# Substitutions in a minibinder against a Spiroplasma hydrolase

The target is an SGNH/GDSL hydrolase family protein from an unclassified Spiroplasma.

Target sequence: MYVLGDSLSDNGNLANIFTYDTWNIDKVKFQEPFYHNSFTNGDVAASILAKKLGTELLPAWYQKGNNYAVGGAQAGQNHSWEYQLFLNHYSIDHQANQLLKDHKIQKNDDIFIEIGGNDLLSAMDENSTAKQESIINNAITTEFETVDTLDFLQNYDINHIF

Starting binder sequence: MTFEEKMQAALDFGVEALKEGLDDDGKDALVSVGVFGDDDDPDSIRIVLIIAIVLNDDAVDEANSKLLDAMESALN

Backbone model:
């Protein structure tokens, strides 16, 4: 079981990065929206699921775990200077690439990707319809490219839960 | 559905989620799920793509519950 994503799935990664990333420690302090999005009740949905499956969800960044989710992460690139300095390094494609460097994915592995919410919020902050559409299209393209990178099989079935 | 149609359906859902989240009635969390794998091979890698949005800090528990339900349902 592996997890990629953002604040709804982060169980300690943003805190680890802030604590142990000596390259960016002074550059990363106090991006308020991302910091608040990292504080869930400590029992994120993926952590509850992992317990139900008889396993454990541990932060991967600086802890060798199976959870790569970083609070504030986006699927697409964000052009704000704060994201260019920090959170663009932890976008969904970078998380997936790090997972593939750290682990050999086996048969029967499940990969959960919970992403896109921060991209939609960034699009809401834009006044230009063209910029909003660019953000959303880049997010969706990167999400499916990330799935394609992780999936060695060319067959897809999409299920919608409403 | 083709891959392109699946991509467009996920985009349309994300846009609809965003619009519902803009309602003044305190829309809290939206979840969209795509499951990717080989239906003919039960031992294949399964990828679950989920879009979830929290627009209200009071909605974190509801978002977490919906997200858990989506993850469990994807494993069937």
């Amino acid at each position: 079981m592996y997890v990629l994503g953002d604040s709804l799935s982060d169980n300690g990664n943003l805190a680890n990065i802030f604590t142990y990333d000596t390259w960016n420690i002074d550059k990363v302090k106090f991006q308020e929206p991302f910091y608040h999005n990292s504080f869930t009740n400590g029992d994120v949905a993926a952590s509850i699921l992992a317990k139900k499956l008889g396993t454990e969800l541990l932060p991967a960044w600086y802890q060798k775990g199976n959870n790569y989710a970083v609070g504030g992460a986006q699927a697409g690139q964000n052009h704000s200077w704060e994201y260019q300095l920090f959170l663009n390094h932890y976008s969904i494609d970078h998380q997936a690439n790090q997972l593939l460097k750290d682990h050999k994915i086996q048969k029967n592995d499940d990969i959960f990707i919970e992403i896109g919410g921060n991209d939609l919020l960034s699009a809401m902050d834009e006044n230009s319809t063209a910029k909003q559409e660019s953000i959303i299209n880049n997010a969706i393209t990167t999400e499916f490219e990330t799935v394609d990178t992780l999936d060695f099989l060319q067959n897809y079935d999409i299920n919608h839960i409403f | 559905m083709t891959f392109e149609e699946k991509m467009q359906a996920a985009l349309d859902f994300g846009v609809e989620a965003l619009k519902e989240g803009l309602d003044d009635d305190g829309k809290d969390a939206l979840v969209s799920v795509g499951v990717f794998g080989d239906d003919d091979d039960p031992d294949s890698i399964r990828i679950v793509l989920i879009i979830a949005i929290v627009l209200n800090d009071d909605a974190v528990d509801e978002a977490n519950s919906k997200l858990l339900d989506a993850m469990e349902s994807a494993l069937n």

All structures and binding outcomes here are computed predictions, not experimental measurements.

1. The first round introduced G34L into the binder's first strand, where glycine had made no lasting contact with the target. Predicted binding was stronger, and this design became the baseline. The leucine rested against target F144 and H160, while the binder's first helix gained contacts with target N155, Y156 and I158. Adding a nonpolar side chain probably filled unused space.

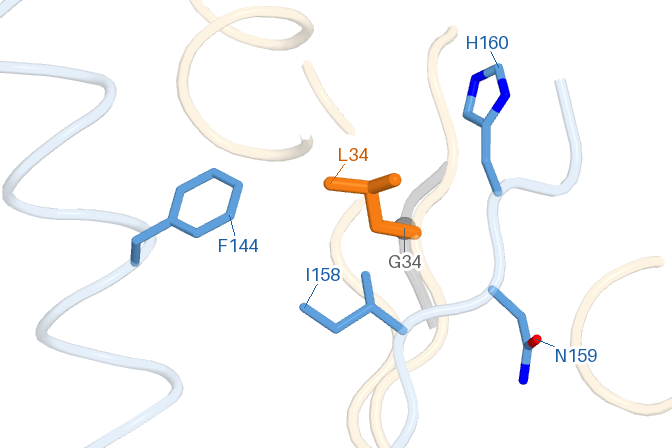
G34L near target F144, I158, N159 and H160, with the old residue gray, the new one orange and the target's residues blue. Throughout, dashed lines are the polar contacts of just the one model drawn; the text follows the consensus of the predictions, so the two can differ.

2. D41R replaced a binder loop aspartate that formed a salt bridge with target K107. The substitution was expected to reduce affinity and was dropped. Arginine found no stable partner, and the likely cost was exchanging an attraction to the lysine for a like charge.

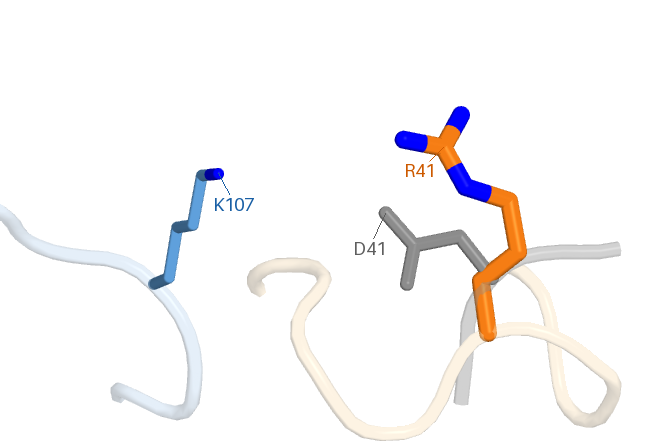
D41R beside target K107.

3. I53V shortened a residue in the binder's second strand that only grazed target L8 and G117. Predicted binding was essentially unchanged, so the baseline stood. Valine settled against target G117 and L120, suggesting that either branched, nonpolar side chain could serve here.

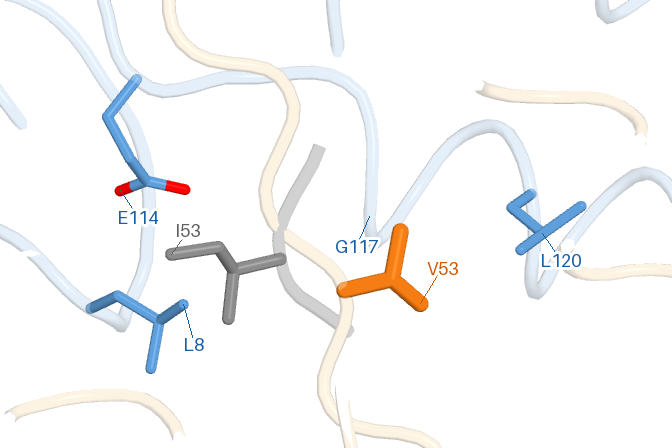
I53V with target L8, E114, G117 and L120.

4. F36H altered a first-strand phenylalanine that lay against target F144, V147, Y156 and I158. This was predicted to be harmful and was not kept. The binder moved on the target, and histidine retained only the V147 contact. Its smaller, more polar ring was probably a poor match for this hydrophobic patch.

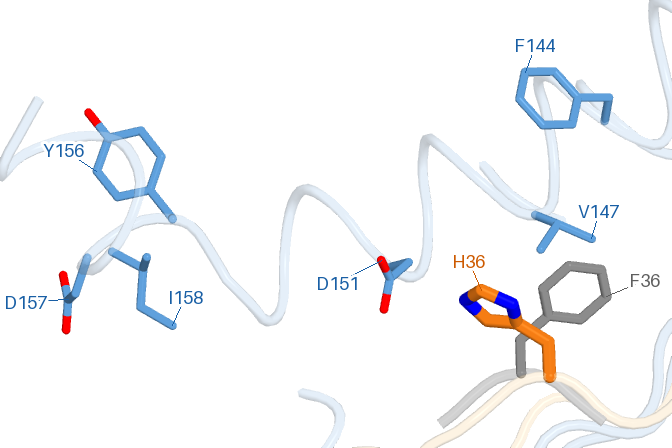
F36H among target F144, V147, Y156 and I158.

5. L49F enlarged a second-strand binder residue that touched target I113, E143 and F144. Predicted binding was weaker, and leucine stayed. The ring reached target I115 but lost F144, and binder M7 parted from target Y156 and I158. The site may suit the shape of leucine better than a rigid, bulkier ring.

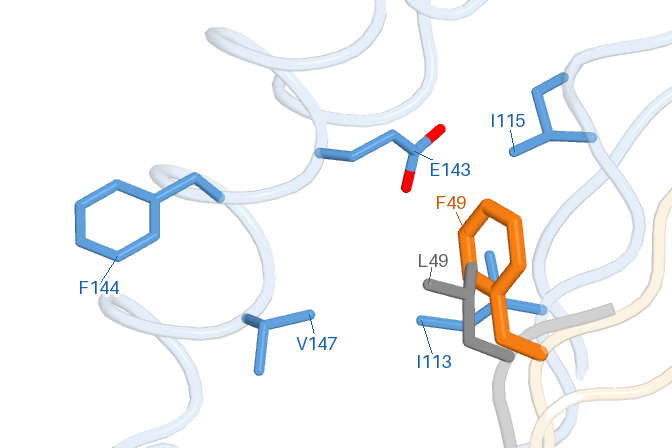
L49F with target I113, I115, E143 and F144.

6. D43I changed a binder loop residue that contacted target N108 and shared a backbone hydrogen bond with it. Affinity was expected to fall, so the substitution was discarded. Isoleucine kept the hydrogen bond and leaned against target K107. A hydrophobic group may have suited these polar, positively charged surroundings less well than an acid.

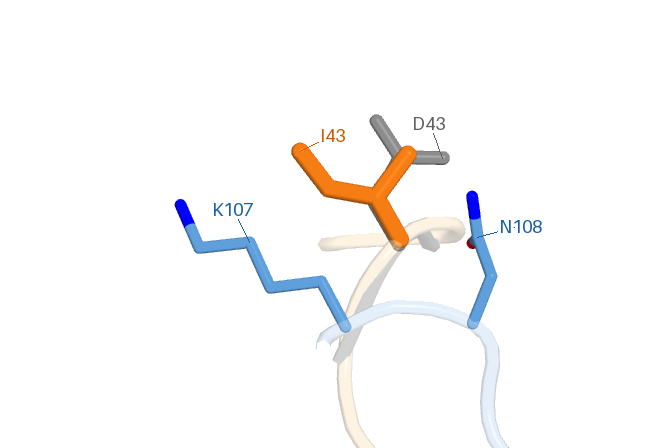
D43I next to target K107 and N108.

7. F3Y added a hydroxyl to a ring in the binder's first helix that rested on target N155 and Y156. The change was predicted to be harmful and was set aside. Tyrosine instead hydrogen-bonded to target D148 and touched L153 and Q154, while binder M7 lost target Y156 and I158. The new bond may have come at the expense of packing elsewhere along the helix.

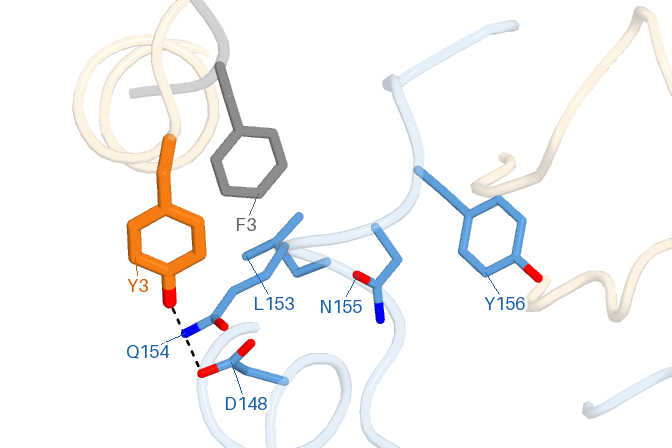
F3Y near target D148, L153, Q154, N155 and Y156.

8. This round combined G14M, in the binder's first helix, with E72L, in its second. The glycine had scarcely reached target I140, and the glutamate had formed a salt bridge with target K52. Together they were expected to enhance affinity, and both entered the baseline. Methionine lay against target I140 and F144, and leucine against target L49. Added hydrophobic contact plausibly outweighed the lost salt bridge, but neither substitution was tested alone.

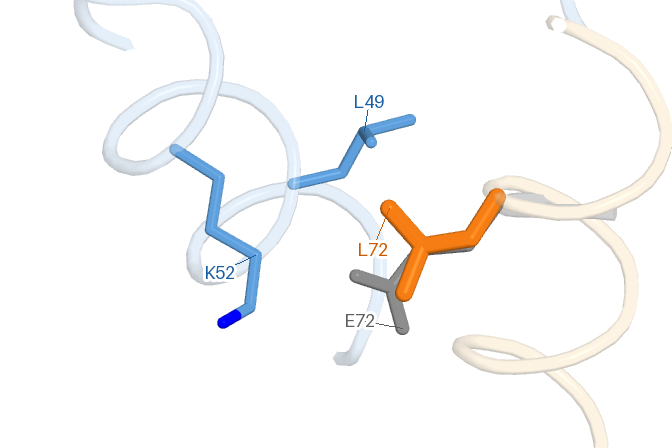
E72L with target L49 and K52.

9. I51F replaced a second-strand isoleucine in only light contact with target I115, I140 and E143. Predicted binding weakened, and the baseline was retained. The ring met target G116 and L120, but binder K19 lost its salt bridge to target E133 and its contact with I136. The extra bulk may have nudged the first helix away.

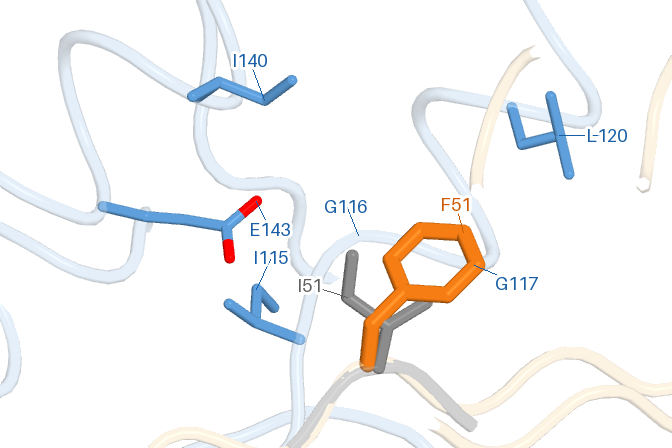
I51F with target I115, G116, L120, I140 and E143.

10. F3Q and L49K were made together. Binder F3 had touched target Y156, and binder L49 had touched target I113, E143 and F144. Predicted binding was far weaker, and neither was kept. Glutamine contacted target F144 and hydrogen-bonded to D148, while lysine formed a salt bridge with target E143 but lost I113. Placing a charge among hydrophobic residues may have been costly, although the two effects could not be separated.

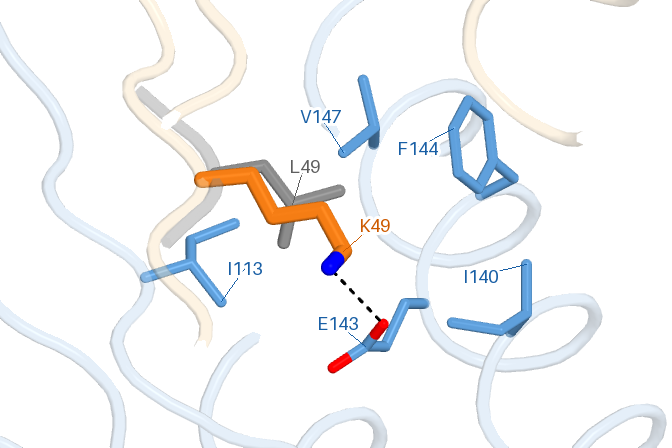
L49K among target I113, I140, E143, F144 and V147.

11. V35A trimmed a first-strand valine that contacted target I161 and made a backbone hydrogen bond with target N159. This was expected to reduce affinity, so valine remained. Alanine lacked that bond and merely brushed target H160, I161 and F162. Valine favors strand structure more than alanine does, so it probably supported both the pairing and the packing.

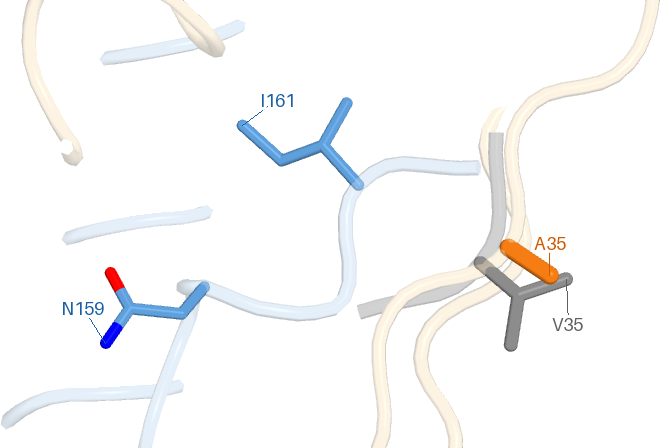
V35A beside target N159 and I161.

12. F3E put an acid in place of the binder ring that touched target Y156. The substitution was predicted to be harmless but no improvement, and was not adopted. Glutamate only skimmed target N155 and Y156, with no other contact changes. The ring's contact therefore seemed dispensable in this baseline.

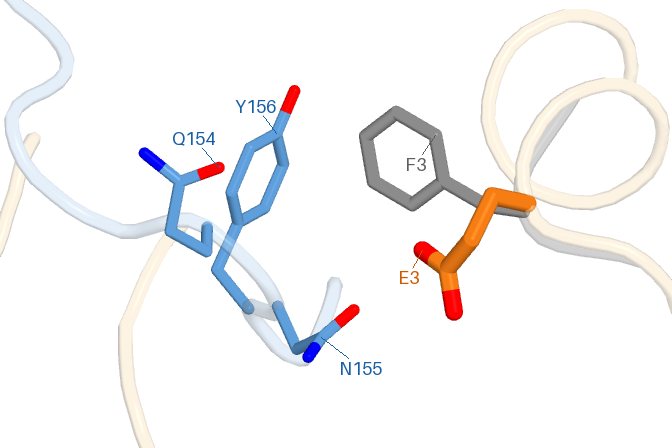
F3E near target Q154, N155 and Y156.

13. M7K replaced a first-helix methionine lying against target F144 and I158. Predicted binding was stronger, and the lysine joined the baseline. The binder settled into a different position, with K7 against target I140 and F144, and binder F3 and K6 also reaching F144. Lysine's hydrocarbon stem can cover nonpolar surface while its charge stays in water, though the benefit may have come from the repositioning as a whole.

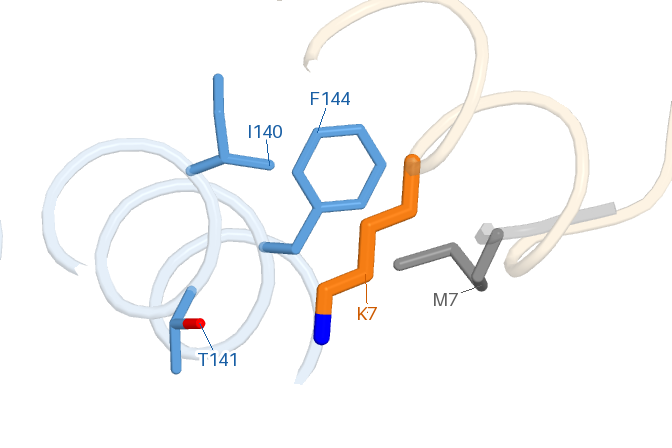
M7K with target I140, T141 and F144, the old binder overlaid on the new pose.

14. E20K reversed the charge of a first-helix residue that had no persistent target contact. It was predicted to be harmful and was left out. The lysine found no partner either. Binder F3 and K6 came off target F144, even as binder K7 gained a salt bridge with target D148. No direct contact at position 20 explained the result.

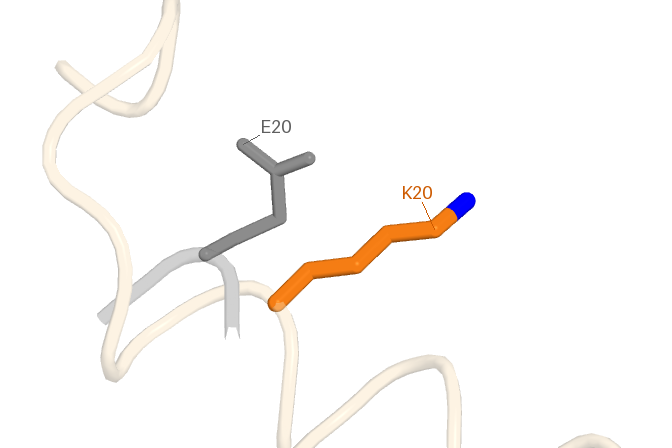
E20K, with the old binder overlaid on the new pose and no target residue close enough to be drawn.

15. L55Y changed a binder loop leucine that touched target M124. Expected affinity stayed about level, and so the baseline was kept. Tyrosine held the M124 contact and added target L120, suggesting that this spot had room for a ring but little to gain from one.

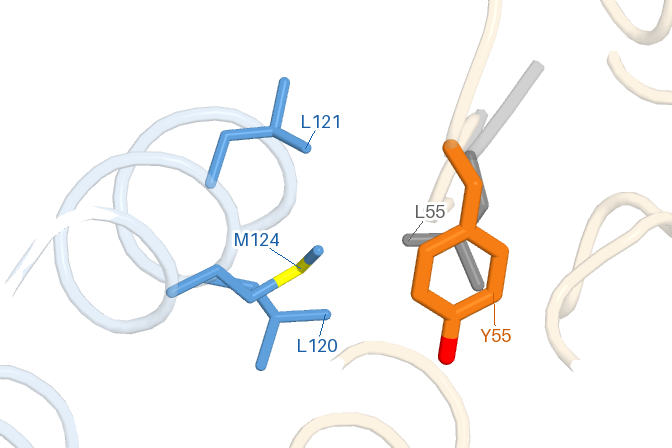
L55Y near target L120, L121 and M124.

16. I50R altered a second-strand residue that lay against target E114 and made backbone hydrogen bonds with target I113 and I115. The substitution was expected to reduce affinity sharply and was rejected. Arginine preserved these interactions but formed no salt bridge with E114, and binder R46, L49 and I51 lost contact with target D110, E143 and G116, respectively. A long, charged side chain was probably hard to accommodate within the paired strands.

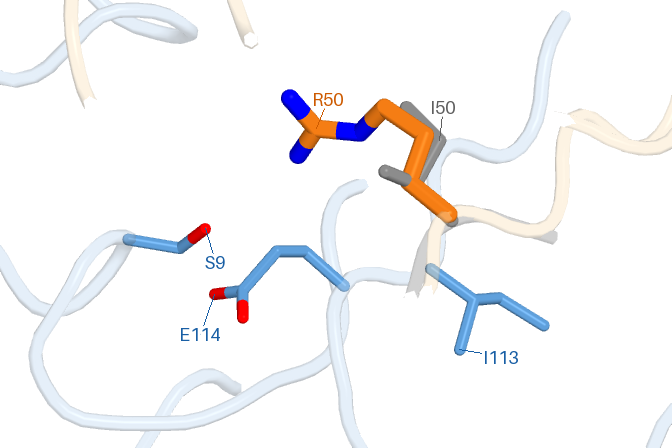
I50R with target S9, I113 and E114.

17. V48I lengthened a second-strand valine that touched target F112 and was hydrogen-bonded through its backbone to target I111 and I113. Predicted binding hardly changed, and valine was retained. Isoleucine made the same interactions, consistent with both residues being branched, nonpolar and well suited to strands.

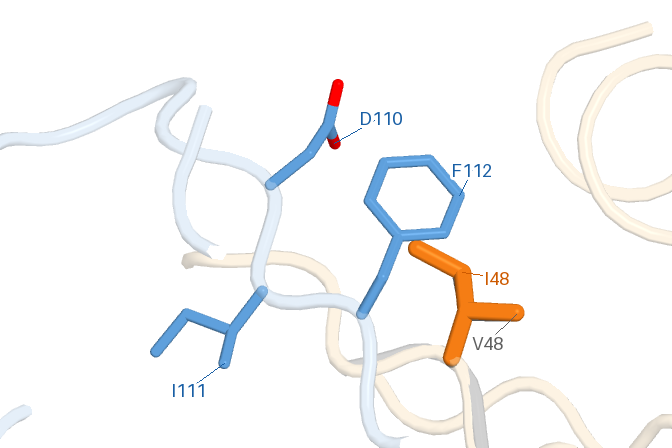
V48I beside target D110, I111 and F112.

18. I47K replaced a second-strand isoleucine in contact with target V147, L150 and D151. This was predicted to be harmless, without advancing the baseline. Lysine lay along target I111 and L150 and formed a salt bridge with D151. The charge pairing may have offset the loss of the V147 contact.

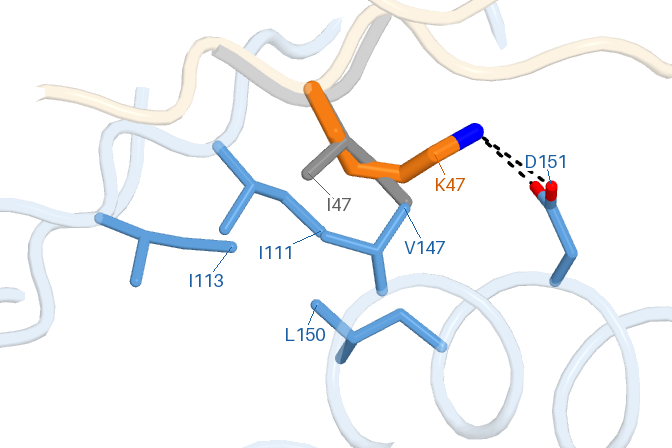
I47K with target I111, V147, L150 and D151.

19. V60F enlarged a residue in the binder's second helix that rested against target F39. Predicted binding was about the same, and the substitution was not carried forward. The ring contacted target L8 instead, apparently trading one hydrophobic partner for another.

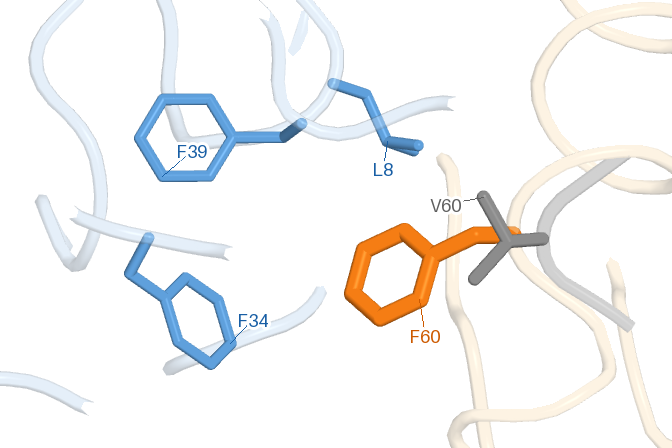
V60F near target L8, F34 and F39.

The best design was the baseline from round 13, carrying M7K, G14M, G34L and E72L. Its predicted binding was far stronger than that of the starting binder, and its interface was modelled with confidence.

Final binder sequence: MTFEEKKQAALDFMVEALKEGLDDDGKDALVSVLVFGDDDDPDSIRIVLIIAIVLNDDAVDEANSKLLDAMLSALN

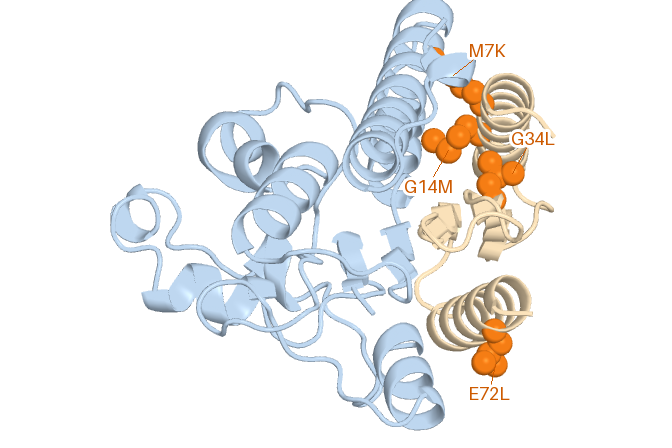
The final complex, with the target pale blue, the binder pale orange and the side chains that differ from the start shown as orange spheres.

The predictions favored a binder that paired a strand with the target and covered the hydrophobic surfaces on either side. Binder R46, V48 and I50 made backbone hydrogen bonds to target I111, I113 and I115, and R46 added a salt bridge with target D110. Along this strand, the preferred side chains were nonpolar and moderate in size: valine or isoleucine at 48 and 53, leucine at 49, and isoleucine at 50 and 51. Position 47 also accepted lysine, which could pair with target D151.

On one side, binder F3, K6, K7, A10, M14, L18 and F36 covered the target surface that includes L120, I136, I140, F144 and V147. The models favored phenylalanine over histidine at 36, lysine over methionine at 7, and valine over alanine at nearby 35. Leucine at 34 helped when introduced, although it had no steady contact in the final complex. On the other side, binder L68, M71, L72 and L75 offered nonpolar side chains to target L49 and its neighbors. L72 and M14 were supported only as a pair.

The predictions argued against phenylalanine at binder positions 49 and 51, arginine at 50, tyrosine at 3, and the combination of F3Q with L49K. They also favored keeping the acidic binder residues E20, D41 and D43. A new hydrogen bond or salt bridge did not by itself ensure stronger predicted binding, particularly when existing packing was lost along the way.